The target was transcription elongation factor NusA from a Candidatus Bathyarchaeota archaeon.

Target sequence: MAGEEALLETELCHFCLKTGVLCQRCEEKLRSGKLGPSYMEIARLLLELEAKGIGALQQAHLLNVAEVGDVLVLVFKRGDLTRLRPVRGRLARALEERTGKRVHLIEGDVDERTFLEQLFWPSTLLTINKIWLPDDSVETRVILRGKKPWAKIDALKQVAKQLKGLSLRVEFVR

Starting minibinder sequence: MERYVLLKLENGIILSRYARADTPEFARLRGEGYVGVRVDSDREAYYLMYNITEEDEFIKRLLQ

Folding the sequences together gives this model.
């Protein structure tokens, strides 16, 4: 009975989110650095929006959040954005109103090419080239075409670094 | 010694490495299916790696 509720799934337990007082396990998850620093705040906002009638969130799973400057990226589980499609505009506008940020939703448990295609929407992704440098680091070269991305490229590069550890070099053609 | 840019196409991503022919790394990469393109300098190697696209006829032939 408990645990079968149709609520947004989160990486922090709902009790900690509701009370604002973290249990040891949730505190450790935040301290690990794997979750973005805004994760708790955004998860709480989503639970509020779910309670206020965005019921499609009931079956969604918020995997992570990245915030860079005025850019906010919410990372959901694979398949969730199809389910959220009827309410994506409403959800994004509500989040933008509450945070003052430009909001974008992506799925996180997808392959690297799909991740980058989502991140740089609506640009067309032409080429991904991973280059191993002499210091054993890897630079990921991304070539985009067409429309400009939804946010500044420098911010999106930092989002990719935070979410996937990618060091991007972005080139725009035509 | 001879230097190579080593290329492989994997899951829609071009993997680009650079190694000298007399290294264990070169032999390992060739065994993993990388194709070598000889270059004469570090400058040529990085020029090639930073100018490759999936649409290049050179890349299509090399990785077919």
């Amino acid at each position: 009975m408990a645990g079968e509720e149709a609520l947004l799934e989160t990486e922090l337990c709902h009790f900690c989110l509701k009370t604002g007082v973290l249990c040891q396990r949730c505190e450790e998850k935040l301290r690990s650095g794997k979750l973005g620093p805004s994760y708790m705040e955004i998860a709480r906002l989503l639970l509020e929006l779910e309670a206020k009638g965005i019921g499609a969130l009931q079956q969604a799973h918020l995997l992570n959040v990245a915030e860079v400057g005025d850019v906010l990226v919410l990372v959901f589980k694979r398949g969730d954005l199809t389910r959220l499609r009827p309410v994506r505009g409403r959800l994004a506008r509500a989040l933008e109103e509450r945070t003052g940020k430009r909001v974008h939703l992506i799925e996180g448990d997808v392959d690297e090419r799909t991740f980058l295609e989502q991140l740089f929407w609506p640009s067309t992704l032409l080429t991904i080239n991973k280059i191993w440098l002499p210091d054993d680091s890897v630079e990921t070269r991304v070539i985009l075409r067409g429309k400009k991305p939804w946010a500044k490229i420098d911010a999106l590069k930092q989002v990719a670094k935070q979410l996937k550890g990618l060091s991007l070099r972005v080139e725009f053609v035509r | 010694m001879e230097r190579y840019v080593l290329l492989k196409l994997e899951n829609g991503i071009i993997l680009s490495r650079y190694a000298r022919a007399d290294t264990p790394e070169f032999a390992r990469l060739r065994g993993e299916g990388y194709v070598g393109v000889r270059v004469d300098s570090d400058r040529e190697a990085y020029y090639l790696m930073y100018n490759i696209t999936e649409e290049d006829e050179f890349i299509k032939r090399l990785l077919q």

All structures and all effects of mutations were inferred from computer predictions, and none was measured.

## Step 1: I13E, I52V

The variant with I13E and I52V was predicted to bind the target worse than the starting design, which remained the running best. Binder I13, on strand 2, had rested against target E112, I128 and K130, while loop residue I52 had hydrogen-bonded to target R141 through its backbone. The variant could not be placed reliably. A carboxylate beside target E112 and I128 was a plausible cause, though the mutations were not separated.

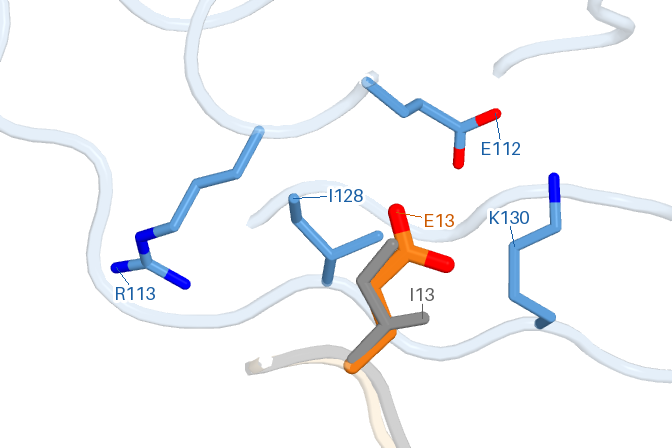
Binder I13E beside target E112, R113, I128 and K130, with the old side chain gray, the new one orange and target residues blue. The close-ups each come from a single predicted structure, whose polar contacts are dashed; the text counts only contacts that most of the models share.

## Step 2: I13S, R17I

Against the target, I13S with R17I made for a far worse predicted binder. The model settled on no arrangement for the complex. Serine offered little to replace the contacts of binder I13 with target E112, I128 and K130, and branched isoleucine may have suited target W132 less than the long R17 side chain had. Either could have contributed.

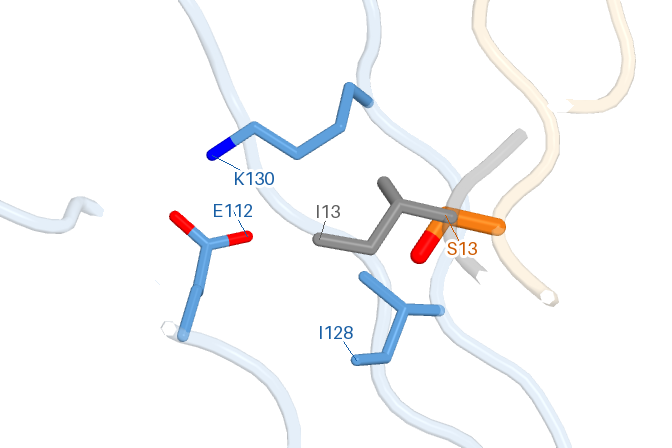
Binder I13S with target E112, I128 and K130.

## Step 3: N51S, I52V

As a variant of the running best, N51S with I52V was a stronger binder in the prediction, and both mutations were carried forward. Binder position 51, at the end of helix 2, grazed target R141 before and after. V52 kept the backbone hydrogen bond to that arginine, a bond that needs no particular side chain. These unchanged contacts did not explain the gain.

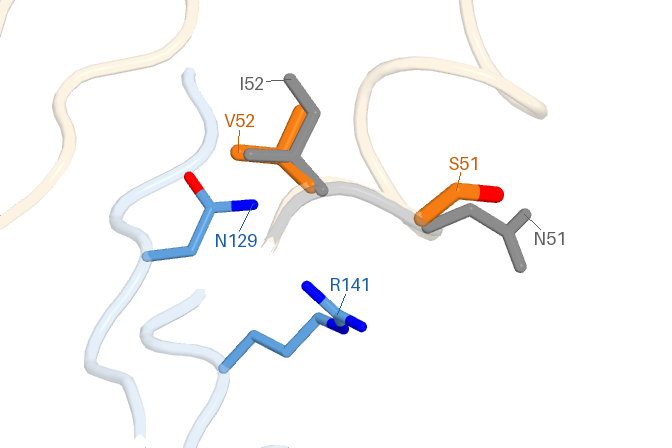
Binder I52V and N51S with target N129 and R141.

## Step 4: E54P, E55D

Per the model, E54P with E55D probably lowered affinity by a large margin. Binder E54 had formed a salt bridge with target R113 and a backbone hydrogen bond to target T127; proline, which lacks an amide hydrogen, merely leaned on T127. Binder E55 had touched target L126 and paired with target R145, whereas the shorter aspartate held no lasting contact. Binder I13 also lost contact with target E112. A stiffer loop with less reach seemed a poor fit here.

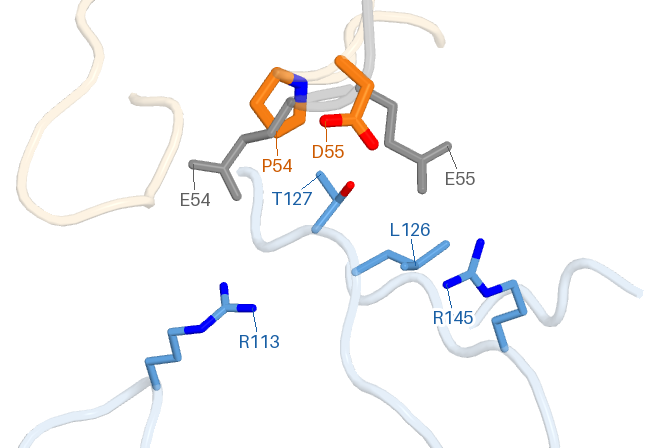
Binder E54P and E55D with target R113, L126, T127 and R145.

## Step 5: I13F, Y46D

The binder with I13F and Y46D was predicted to fall far short of the running best. No trustworthy binding geometry emerged. Phenylalanine kept position 13 hydrophobic but may have been too bulky among target E112, I128 and K130. On binder helix 2, aspartate replaced the ring that had lain against target P134 with a small charged group, another possible cost.

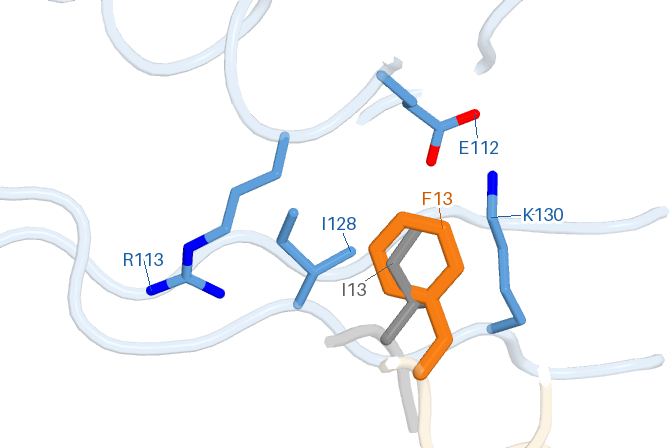
Binder I13F with target E112, R113, I128 and K130.

## Step 6: L15M, Y50L

Once L15M and Y50L were in the sequence, predicted affinity was much lower. Binder L15 had sat against target K130 and W132. Binder Y50 had contacted target I131, E139 and R169, with a hydrogen bond to E139 and another from its backbone to target R141. The variant's placement was uncertain, but leucine could supply neither the ring nor the hydroxyl, and flexible methionine may have fitted position 15 less snugly.

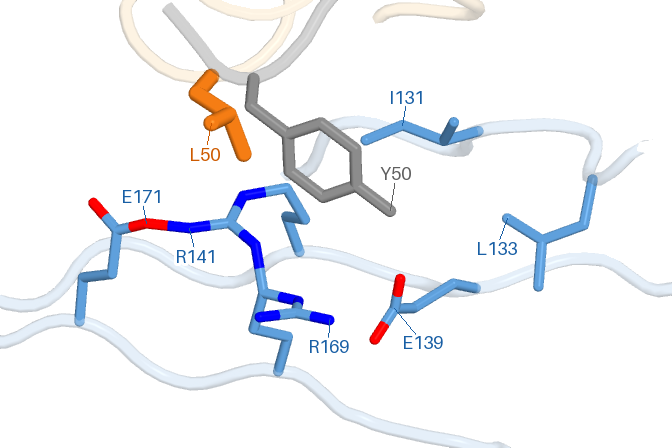
Binder Y50L with target I131, E139, R141 and R169.

## Step 7: I13K, S16D

The variant with I13K and S16D was predicted to bind far worse. Binder S16 had paired its backbone with target K130 and W132, hydrogen-bonded to target N129 and touched target I131. With no dependable complex to inspect, the likely problems were a larger, charged aspartate in that close strand pairing and a lysine placed next to the like charge of target K130.

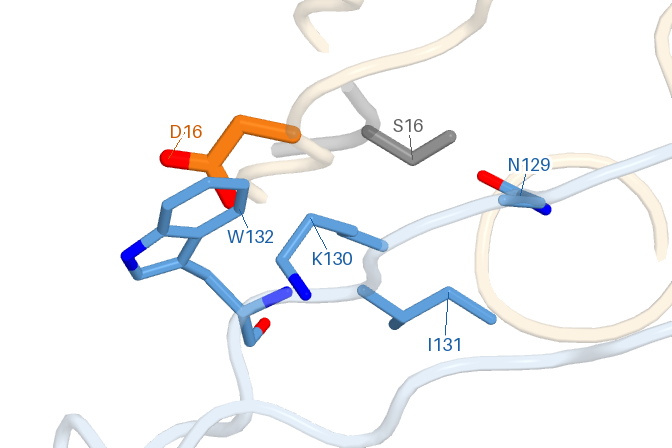
Binder S16D, laid onto the earlier design's pose, with target N129, K130, I131 and W132.

## Step 8: T53S, E54M

Against the target, T53S with E54M made for a better predicted binder, which became the running best. Binder T53 had rested on target I143, while S53 only brushed target T127 and I143. Binder M54 kept the backbone hydrogen bond to T127 but gave up the salt bridge with target R113. The contacts did not account for the gain, but they suggested that this salt bridge was dispensable and that its loss alone had not caused the drop in step 4.

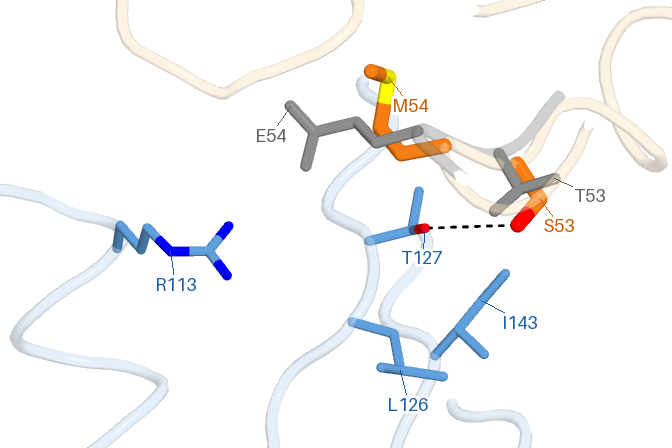
Binder E54M and T53S with target R113, L126, T127 and I143.

## Step 9: I14E, S53V

As a variant of the running best, I14E with S53V was computed to be a much weaker binder. Binder I14 had paired its backbone with target I128 and K130 and laid its side chain on target N129; binder S53 had made only glancing contacts. The model could not position the variant with confidence. Glutamate favors strands less than isoleucine and may have loosened the pairing, although valine could also have disturbed the loop.

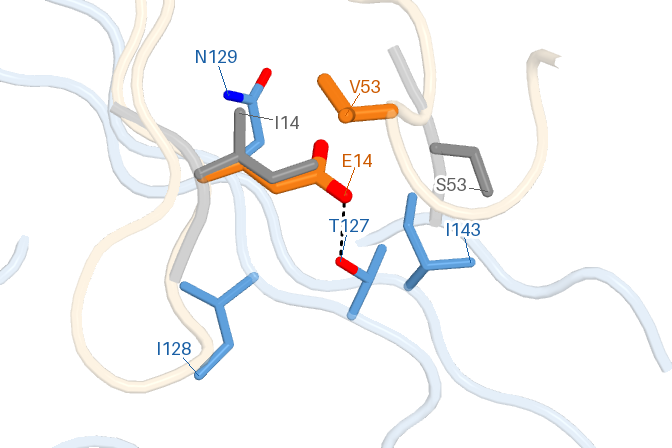
Binder I14E and S53V with target T127, I128, N129 and I143.

## Step 10: R17H, D42E, A45G, K60R

Per the model, R17H, D42E, A45G and K60R together probably boosted affinity, and all four joined the running best. Binder H17 lay against target W132 as arginine had, and the longer E42 just reached target P134. Binder positions 45 and 60 had no persistent target contact before or after. The unchanged binder Y46 gained a hydrogen bond to the backbone of W132, perhaps through a small adjustment of helix 2. No single mutation could be credited.

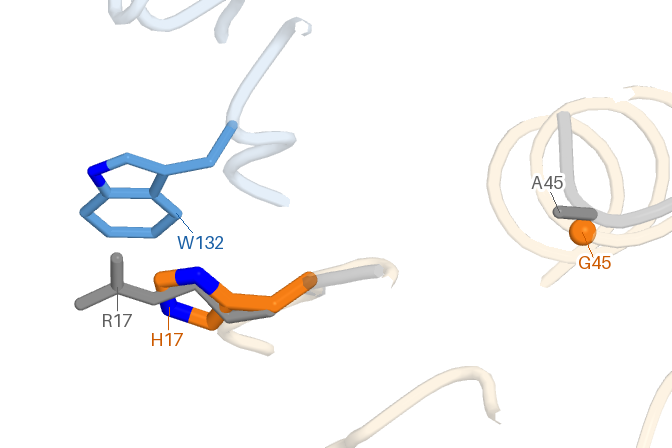
Binder R17H and A45G with target W132.

## Step 11: V35Q, L62I

The binder with V35Q and L62I roughly matched the running best in predicted binding, and was not kept. Neither binder position, on strand 3 and helix 3 respectively, engaged the target steadily in either form. Binder V52 picked up a contact with target N129, without evident benefit.

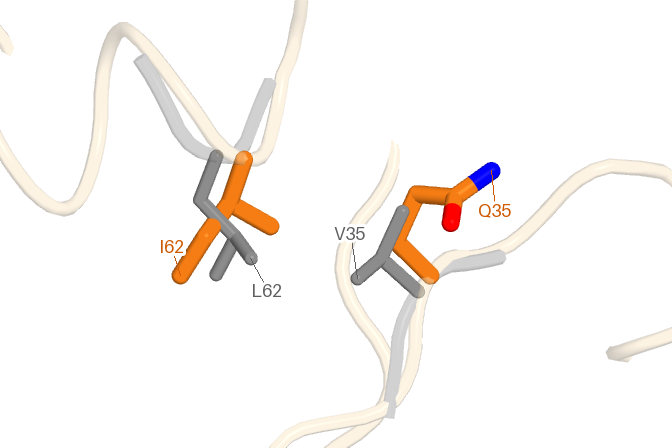
Binder V35Q and L62I, with no target residue close enough to draw.

## Step 12: L15S, H17R, P24E, V52E

Once L15S, H17R, P24E and V52E were in the sequence, expected affinity was far lower. The bound arrangement became uncertain. Serine removed the hydrophobic side chain that had covered target K130 and W132, a plausible cause, whereas H17R only restored an arginine that earlier designs had accommodated. V52E added charge to the loop by target R141, and P24E altered binder helix 1 away from the interface, so the cause stayed unresolved.

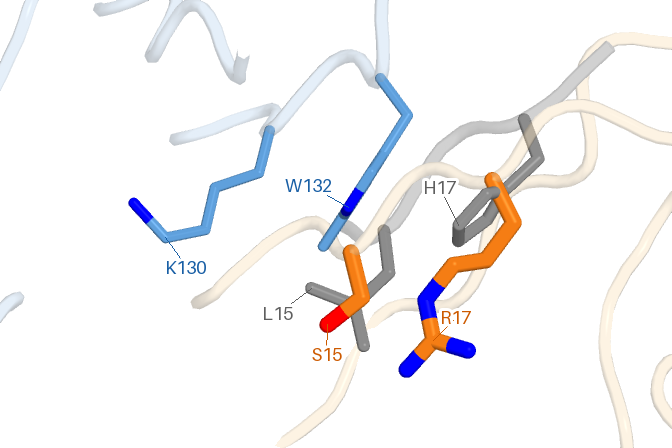
Binder L15S and H17R, laid onto the earlier design's pose, with target K130 and W132.

## Step 13: P24E, L62I

The variant with P24E and L62I was predicted to bind worse than the running best. Neither binder position held a target contact before or after, so the interface offered no explanation. L62I had been tolerated alongside V35Q, which hinted, without proof, that P24 helped to shape the binder around helix 1.

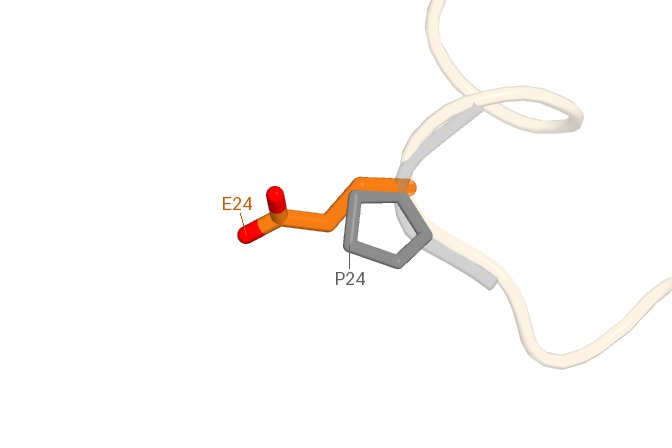
Binder P24E, with no target residue near enough to show.

## Step 14: H17Y, M49W

Against the target, H17Y with M49W made for a far worse binder in the model. Binder H17 had contacted target W132, while binder M49 had rested on target I131 and hydrogen-bonded through its backbone to target N129. No convincing complex was found. Both replacements were larger aromatics, so crowding at either site was a reasonable inference.

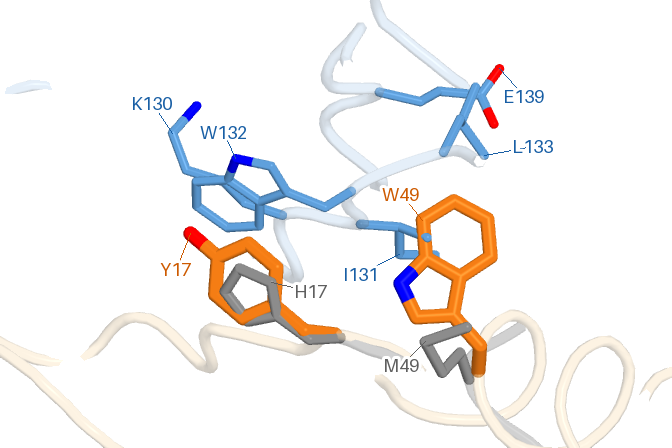
Binder M49W and H17Y, laid onto the earlier design's pose, with target K130, I131, W132, L133 and E139.

## Step 15: I14V, E42I, V52F, E55Q

As a variant of the running best, the design with I14V, E42I, V52F and E55Q was predicted to be about equally effective, and was not adopted. Binder V14, still branched and hydrophobic, preserved the strand pairing and the contact with target N129. Binder I42 still skimmed target P134, and F52 added a contact with N129 while keeping its backbone bond. Binder Q55 stayed on target L126 but lost the salt bridge with target R145.

Elsewhere, binder Y46 and M54 gained packing against target I131 and T127 respectively, and binder M49 gained a backbone hydrogen bond to target R141. Gains and losses may have cancelled.

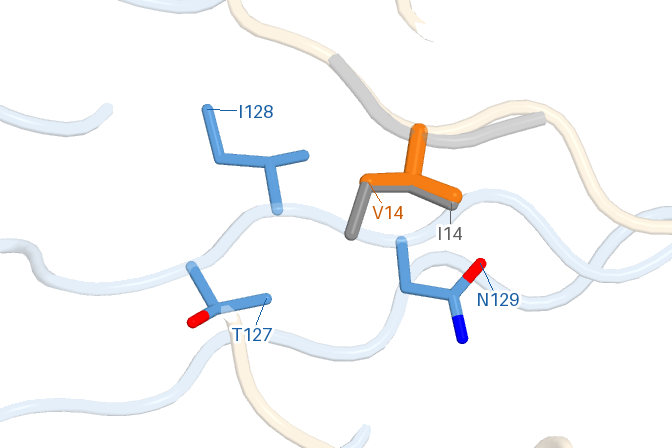
Binder I14V with target T127, I128 and N129.

## Step 16: E42D, Y50H

Per the model, E42D with Y50H probably lowered affinity sharply. Binder H50 retained the hydrogen bonds to target E139 and R141 and the contacts with target I131 and R169, but no longer packed against E139. The shorter binder D42 lost its light touch on target P134, and binder Y46 lost its bond to the backbone of target W132. Helix 2 may have seated less well as a result of either mutation.

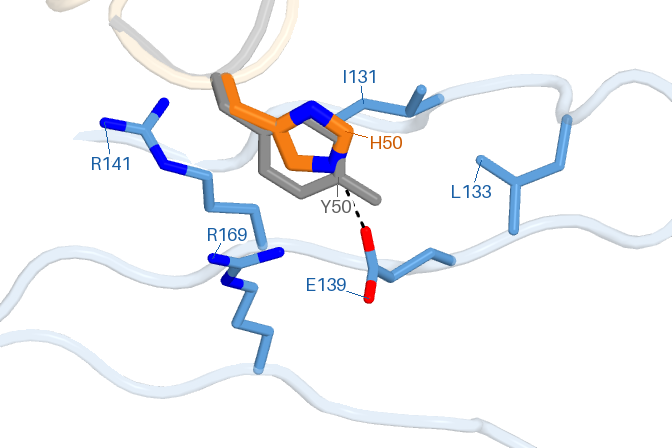
Binder Y50H with target I131, L133, E139, R141 and R169.

## The final design and what the target wanted

The best design overall came from step 10 and was predicted to bind far better than the start. It carried R17H, D42E, A45G, N51S, I52V, T53S, E54M and K60R.

Final sequence: MERYVLLKLENGIILSHYARADTPEFARLRGEGYVGVRVDSEREGYYLMYSVSMEDEFIRRLLQ

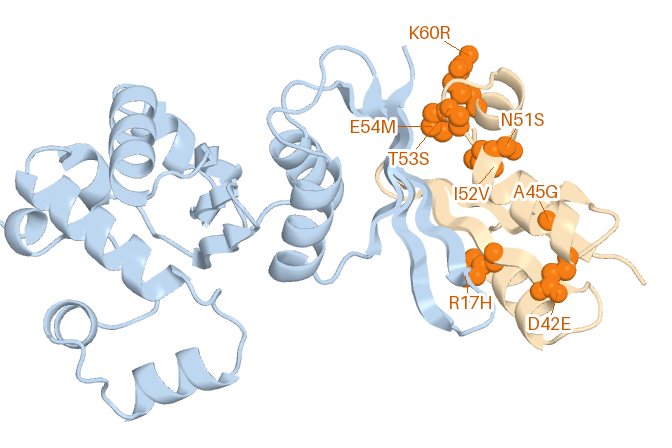
The whole final complex, with the target pale blue, the binder pale orange and side chains that differ from the start as orange spheres.

The predictions favored a binder whose strand 2 paired with target I128 to W132 through the backbones of positions 14 and 16. Because mutations always came in groups, side-chain preferences remained inferences. On that strand they pointed to isoleucine at 13, isoleucine or valine at 14, leucine at 15, a small serine at 16, and histidine or arginine at 17 against target W132.

On binder helix 2, the predictions favored Y46 against target L133 and P134 and bonded to the W132 backbone, M49 on target I131, and Y50 supplying both a ring and a hydrogen bond at target E139. The following loop worked largely through its backbone at binder positions 52 and 54 and accepted several side chains. Binder E55 reached target L126 and R145, though glutamine was tolerated there in combination.

The features to avoid, judging by the variants predicted to be weaker, were charge at binder positions 13, 14 or 16, serine at 13 or 15, bulky aromatics at 13 or 49, replacement of Y46 or Y50, proline at 54 with a shortened side chain at 55, and possibly loss of P24.